Scientist: A tyrosine on a helix of the lipoprotein PqiC stands out among the strands and loops of our target site. The binder has 64 residues.

Target: MKKWLVTIAALWLAGCSSGEINKNYYQLPVVQSGTQSTASQGNRLLWVEQVAVPDYLAGNGVVYQTSDVKYVIANNNLWASPLDQQLRNTLVANLSTQLPGWVVASQPLGSAQDTLNVTVTEFNGRYDGKVIVSGEWLLNHQGQLIKRPFRLEGVQTQDGYDEMVKVLAGVWSQEAASIAQEIKRLP

Starting binder: DEEDFIDASGEESKKKIDKYLDKEFPKKSPARRTARMLLEDKNYFISKKELEKLVKHYKEKEKQ

Modelled complex:
């Protein structure tokens, strides 16, 4: 009897102290740009193989440029999943809606597939009230290599990381639309 | 003074910080924007001394 009473009392004294970590976690929304299609089928195949980011973007923190050469990596405003994965997934979603007659995927599709590789070099807000999305993409279309640089800016009209992430997603969607237009011109 | 912390756990704290920044910076200046973003990442938890130091730093950069 007394051993049971001691066990019950010990459970009541085992209080939990939760940390007061007030962190925000961000996912890039899928921002639709241009004409959209709800059908994604056909025999034209595009594998988005990789979206690579440099080391300063590979951490968890959202990046903000404070001067020409200085950056801060946020401590409490974090990507909810790795940025490279988010960029690839949102790119696949945007290309899928903008390339009717194509099957666009993040996994291999077969020997007749085209491949797209993107290297992102900048993906951050800036002290001048803009965001920057820059890099290059490499498309292998049936053995033909097509390489394009990009450097796009957006305007952040409201303060905060929430608005910054929304503007970044919009600019990334504009790049997806540009890639789709180049792909549509292929024979 | 140095023991005074701005606890930014609510909208009232953000308003106090915005009023302070409006007093110290031209409206819509790049320096104000940067200071505001850094404060947001601190959850607006900052000592008065640290806030004054941060503001002084970005006012100096604005002159450059």
């Amino acid at each position: 009897m007394k051993k049971w009473l001691v066990t019950i009392a010990a459970l009541w004294l085992a209080g939990c102290s939760s940390g007061e970590i007030n962190k925000n976690y961000y996912q890039l929304p899928v921002v639709q740009s241009g004409t959209q299609s709800t059908a994604s089928q056909g025999n034209r195949l595009l594998w988005v193989e990789q979206v690579a980011v440099p080391d300063y973007l590979a951490g968890n923190g959202v990046v903000y440029q404070t001067s020409d050469v200085k950056y801060v990596i946020a401590n409490n405003n974090l990507w909810a999943s790795p940025l490279d994965q988010q960029l690839r997934n949102t790119l696949v979603a945007n290309l899928s809606t903008q390339l009717p007659g194509w099957v666009v995927a993040s996994q291999p599709l077969g020997s007749a597939q085209d491949t797209l590789n993107v290297t992102v070099t900048e993906f951050n807000g800036r002290y001048d009230g803009k965001v920057i999305v820059s890099g290059e993409w490499l498309l292998n279309h049936q053995g033909q290599l097509i390489k394009r640089p990009f450097r796009l800016e957006g305007v952040q009209t409201q303060d905060g990381y929430d608005e910054m992430v929304k503007v970044l997603a919009g600019v990334w969607s504009q790049e997806a639309a540009s890639i789709a237009q180049e792909i549509k011109r292929l024979p | 003074d140095e023991e005074d912390f701005i606890d930014a756990s609510g909208e009232e704290s953000k308003k106090k910080i915005d009023k302070y920044l409006d007093k110290e910076f031209p409206k819509k200046s790049p320096a104000r924007r940067t200071a505001r973003m850094l404060l947001e990442d601190k959850n607006y938890f900052i000592s008065k001394k640290e806030l004054e130091k941060l503001v002084k730093h970005y006012k100096e950069k604005e002159k450059q």

Colleague: That is the target's Y161, which meets the binder's second helix. Every structure and outcome here comes from computer prediction, with nothing measured in the lab. Changed positions are always the binder's, and the partners they touch are the target's.

Scientist: Take T to R at position 34, M to I at position 37 and Y to L at position 58. T34 rests on Y64 and T66, M37 on Y64, G160 and Y161, and Y58 grazes T66.

Colleague: That comes out far behind the start in the prediction, with no reliable placement. Arginine may crowd threonine's spot, but the changes can't be separated.

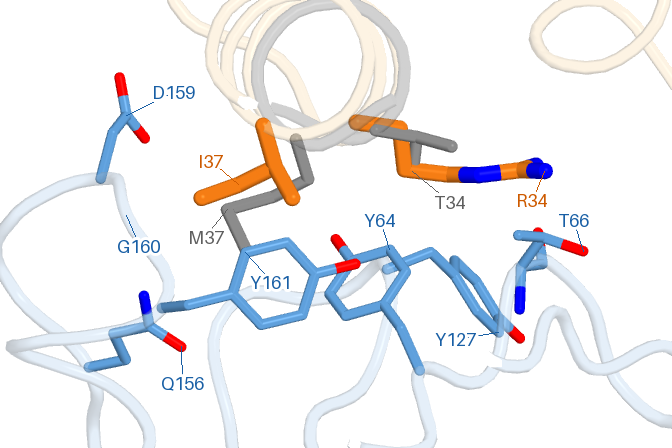
The changes at positions 34 and 37 on the earlier pose near Y64 and Y161, with old side chains gray, new ones orange and target residues blue. Dashes in these pictures mark polar contacts in a single prediction; the text counts only contacts that most of the models share.

Scientist: What about P to F at position 30, R to P at position 33 and R to Q at position 36? P30 touches Y127, and R36 touches D159. R33 meets G129, hydrogen-bonds to Q156's backbone and forms a salt bridge with D159.

Colleague: The prediction puts it behind. Q36 still meets D159, but F30 and P33 only brush the target. Proline removes a charge pair and may distort the helix.

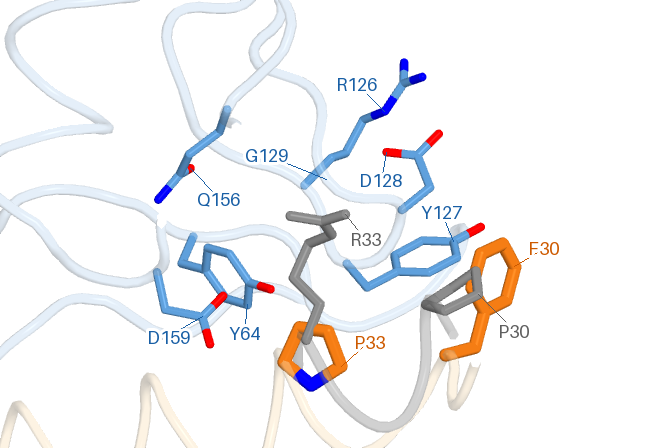
The changes at positions 30 and 33, with Y127, Q156 and D159.

Scientist: And I to L at position 6, M to L at position 37 and K to L at position 61? I6 has no lasting contact, M37 lies on Y64, G160 and Y161, and K61 skims S67.

Colleague: This mutant comes out ahead and becomes the incumbent, our best so far. The pose shifts, L37 also reaches M164, and the binder's T34 hydrogen-bonds to Y64. Neither L6 nor L61 makes steady contact. Leucine may suit that hydrophobic patch, though its effect isn't isolated.

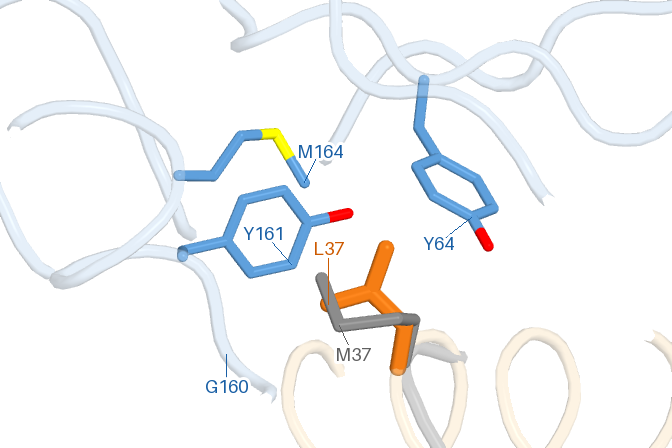
M to L at position 37 near Y161 and M164, with the old binder on the new pose.

Scientist: R36 now forms a salt bridge with D159. What of R to H at position 36?

Colleague: It comes out about level, so the incumbent stays. H36 rests against D159 while the binder's R32 takes up a salt bridge there, perhaps compensating.

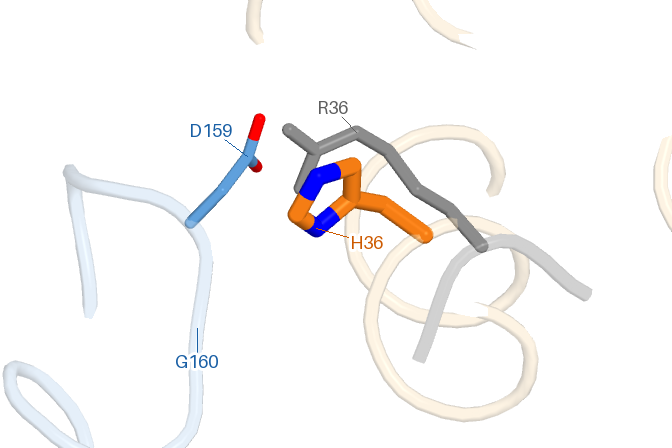
R to H at position 36, with D159 and G160.

Scientist: How about L to A at position 39, which has no steady partner?

Colleague: The prediction places it ahead, and it is kept. A39 has no partner either, but the binder shifts, bringing P30 onto D128 and G129 and pairing R32 with D159. The previous mutant does that too without gaining, so these contacts don't explain it.

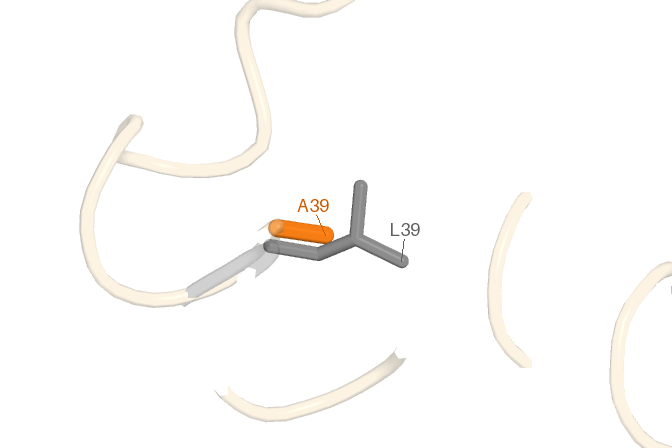
L to A at position 39, with the old binder on the new pose and no target residue nearby.

Scientist: Consider P to R at position 30, D to T at position 41 and N to E at position 43. P30 sits on D128 and G129. D41 touches A74 and Y161 and hydrogen-bonds along N75, N76 and N77, while N43 bonds to N22's backbone.

Colleague: It falls far behind, and the prediction can't settle on a pose. Disturbing both polar anchors together may be responsible.

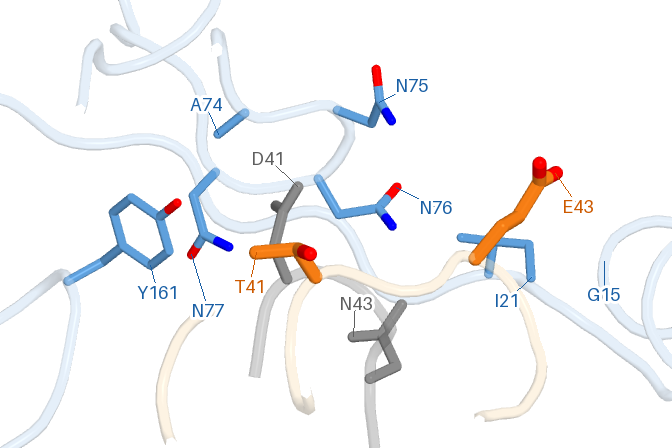
The changes at positions 41 and 43 on the earlier pose, near N75, N76 and N77.

Scientist: Take R to K at position 36, L to F at position 38 and D to I at position 41. R36 touches D159, L38 grazes T66 and V72, and D41 holds those asparagines.

Colleague: That lands far behind, with its docking uncertain. Isoleucine's side chain cannot hydrogen-bond, and phenylalanine adds bulk. Either could matter.

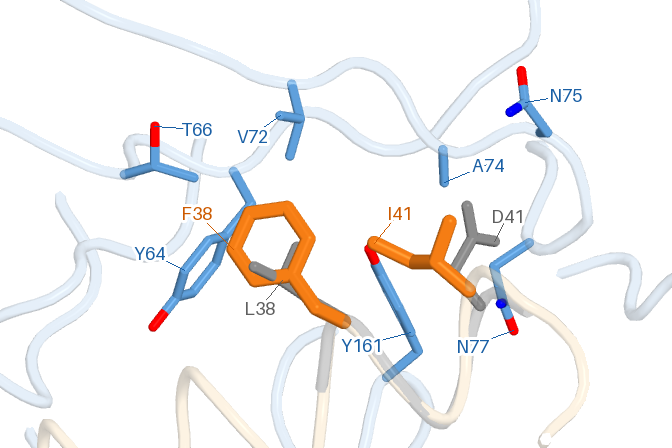
The changes at positions 38 and 41 on the earlier pose, near V72 and N77.

Scientist: What does E to K at position 40 do? E40 lies against G160 and Y161 and hydrogen-bonds to Y161's backbone.

Colleague: Alone, it puts the mutant far behind. K40 finds no stable partner, and the binder's L37 loses G160 and M164. Glutamate probably accepts a bond from a backbone NH, which lysine cannot do.

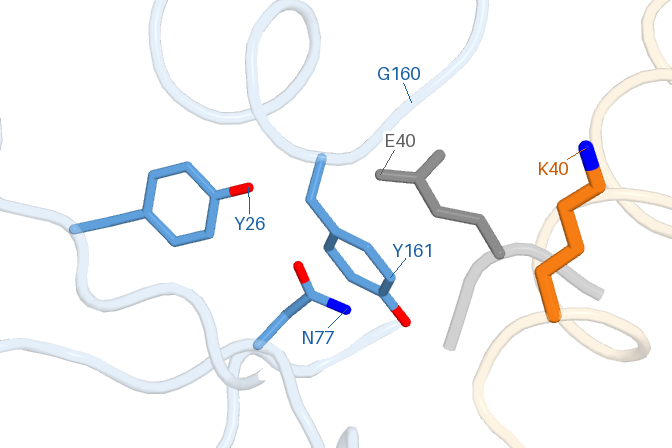
E to K at position 40, with G160 and Y161.

Scientist: And E to K at position 24, F to N at position 45 and H to Y at position 57? None of the old residues has a steady contact.

Colleague: Together they come out ahead and make the new incumbent. Only Y57 reaches the target, brushing T66 and S67. The binder's Y58 gains a hydrogen bond to T66's backbone, and its T34 settles against Y127. The benefit may be indirect, and no single change can claim it.

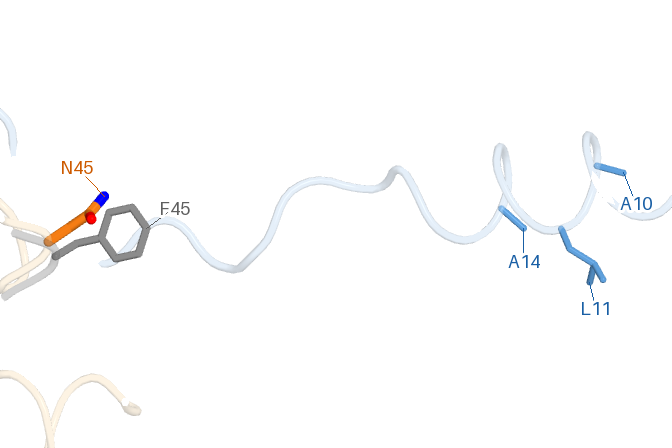
F to N at position 45, with the target's A10, L11 and A14.

Scientist: Suppose R to Y at position 33, D to N at position 41 and N to Q at position 43. R33 grips the loop from Q156 to D159, D41 bonds to N75 through N77, and N43 to N22.

Colleague: In the prediction, it comes out behind. Y33 keeps some backbone bonds but has no salt bridge. N41 moves to V72 and Y161, and Q43 just brushes N76. Staying polar apparently isn't enough to preserve the network.

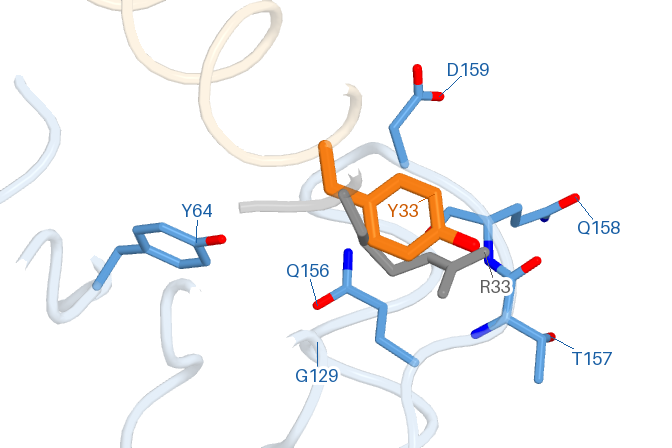
R to Y at position 33, beside Q156, T157, Q158 and D159.

Scientist: What about T to Y at position 34, E to K at position 40 and N to H at position 43? T34 hydrogen-bonds to Y64 and Y127, E40 to Y161, and N43 to N22.

Colleague: The mutant trails far behind, without a trustworthy pose. K40 is already costly alone, so this says little about the others.

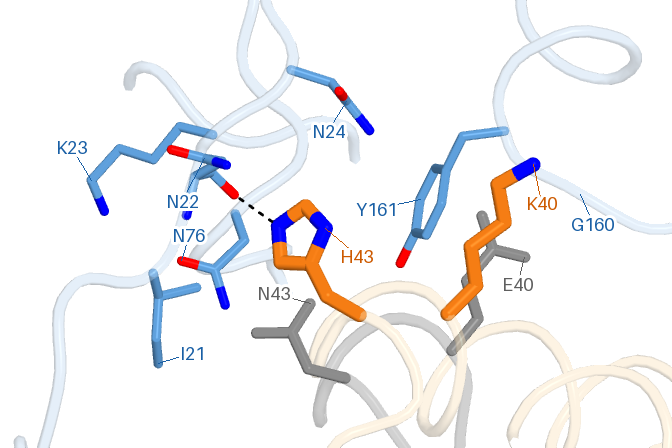
The changes at positions 40 and 43, with N22 and Y161.

Scientist: Take R to K at position 33, L to M at position 37 and D to K at position 41. R33 holds the D159 loop, L37 covers Y64, G160, Y161 and M164, and D41 holds the asparagines.

Colleague: Far behind is where the prediction puts it, with no dependable arrangement. Lysine may match neither arginine's spread of hydrogen bonds nor aspartate's role as an acceptor.

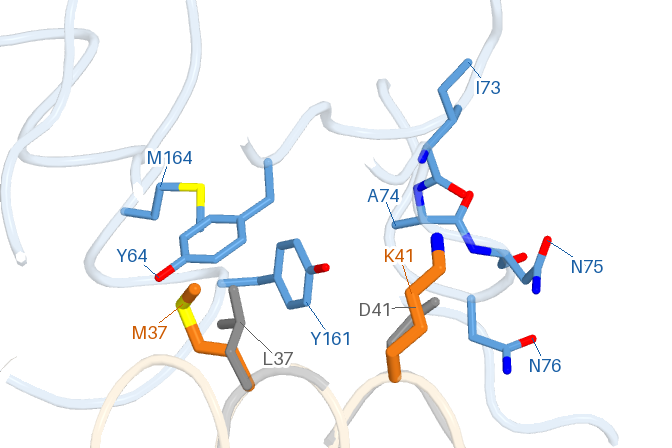
The changes at positions 37 and 41 on the earlier pose, near N75 and Y161.

Scientist: And R to K at position 32, L to M at position 37 and L to K at position 61? R32 pairs with D159, L37 fills the Y161 patch, and L61 now rests on S67 and Y127.

Colleague: It comes out far behind. M37 keeps leucine's partners, but K32 loses D159 and K61 only skims S67. Lost packing on Y127 may contribute, though the cause isn't isolated.

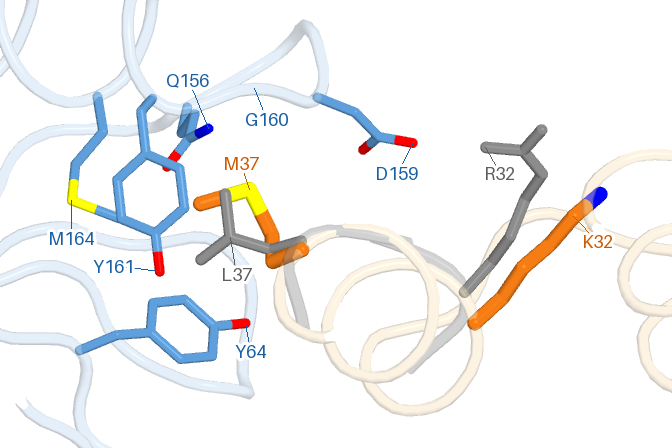
The changes at positions 32 and 37, with D159, Y161 and M164.

Scientist: Consider R to M at position 32, L to I at position 37 and D to Y at position 41. The old residues meet D159, the Y161 patch and the asparagines, respectively.

Colleague: The prediction has it roughly even, and the incumbent stays. M32 loses D159, I37 keeps only Y64 and Y161, and Y41 lies on V72 with a backbone bond to N75. The pose shifts and the binder's E11 bonds to N22, possibly offsetting the losses. So R32 and D41 seem replaceable in this combination.

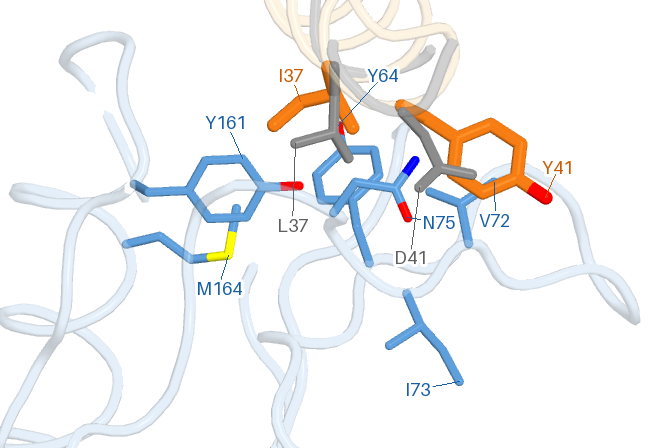
The changes at positions 37 and 41 near V72 and Y161, with the old binder on the new pose.

Scientist: What of N to L at position 43? N43 touches N22 and hydrogen-bonds to its backbone.

Colleague: That drops far behind. L43 makes no lasting contact, and the binder adopts a different pose. Leucine is similar in size but lacks the amide, suggesting that the hydrogen bond helps position the binder.

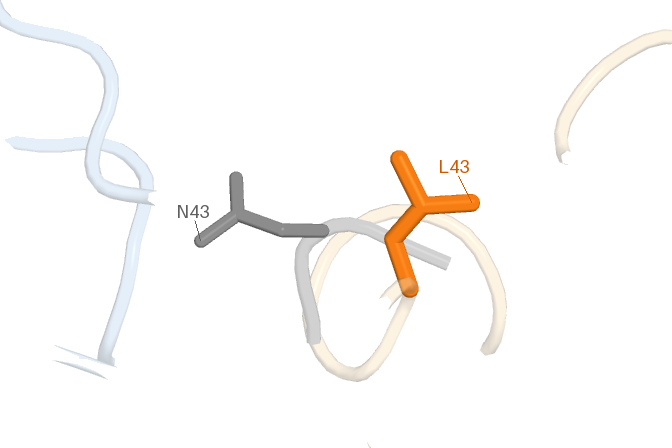
N to L at position 43, with the old binder on the new pose and no target residue nearby.

Scientist: Which design is best overall?

Colleague: The incumbent, which carries L6, K24, L37, A39, N45, Y57 and L61. It comes out far ahead of the start, with a confidently predicted interface.

Final binder: DEEDFLDASGEESKKKIDKYLDKKFPKKSPARRTARLLAEDKNYNISKKELEKLVKYYKELEKQ

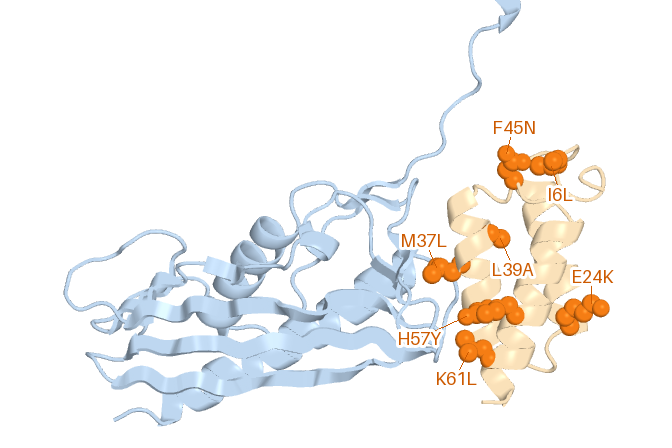
The final complex, with the target pale blue, the binder pale orange and changed side chains as orange spheres.

Scientist: So what does this target want from a binder?

Colleague: The predictions most clearly favor glutamate at position 40 for Y161's backbone and asparagine at 43 for N22's. Grouped changes also point to arginine at 33 for the D159 loop, a small polar threonine at 34 by Y64, and hydrophobic leucines at 37 against Y161 and M164 and at 61 against Y127. Aspartate at 41 suits N75 through N77, though tyrosine is tolerated in a shifted pose. Position 36 accepts histidine, and alanine beats leucine at 39. Avoid lysine at 40 and leucine at 43, and be wary of proline at 33 or bulk at 34.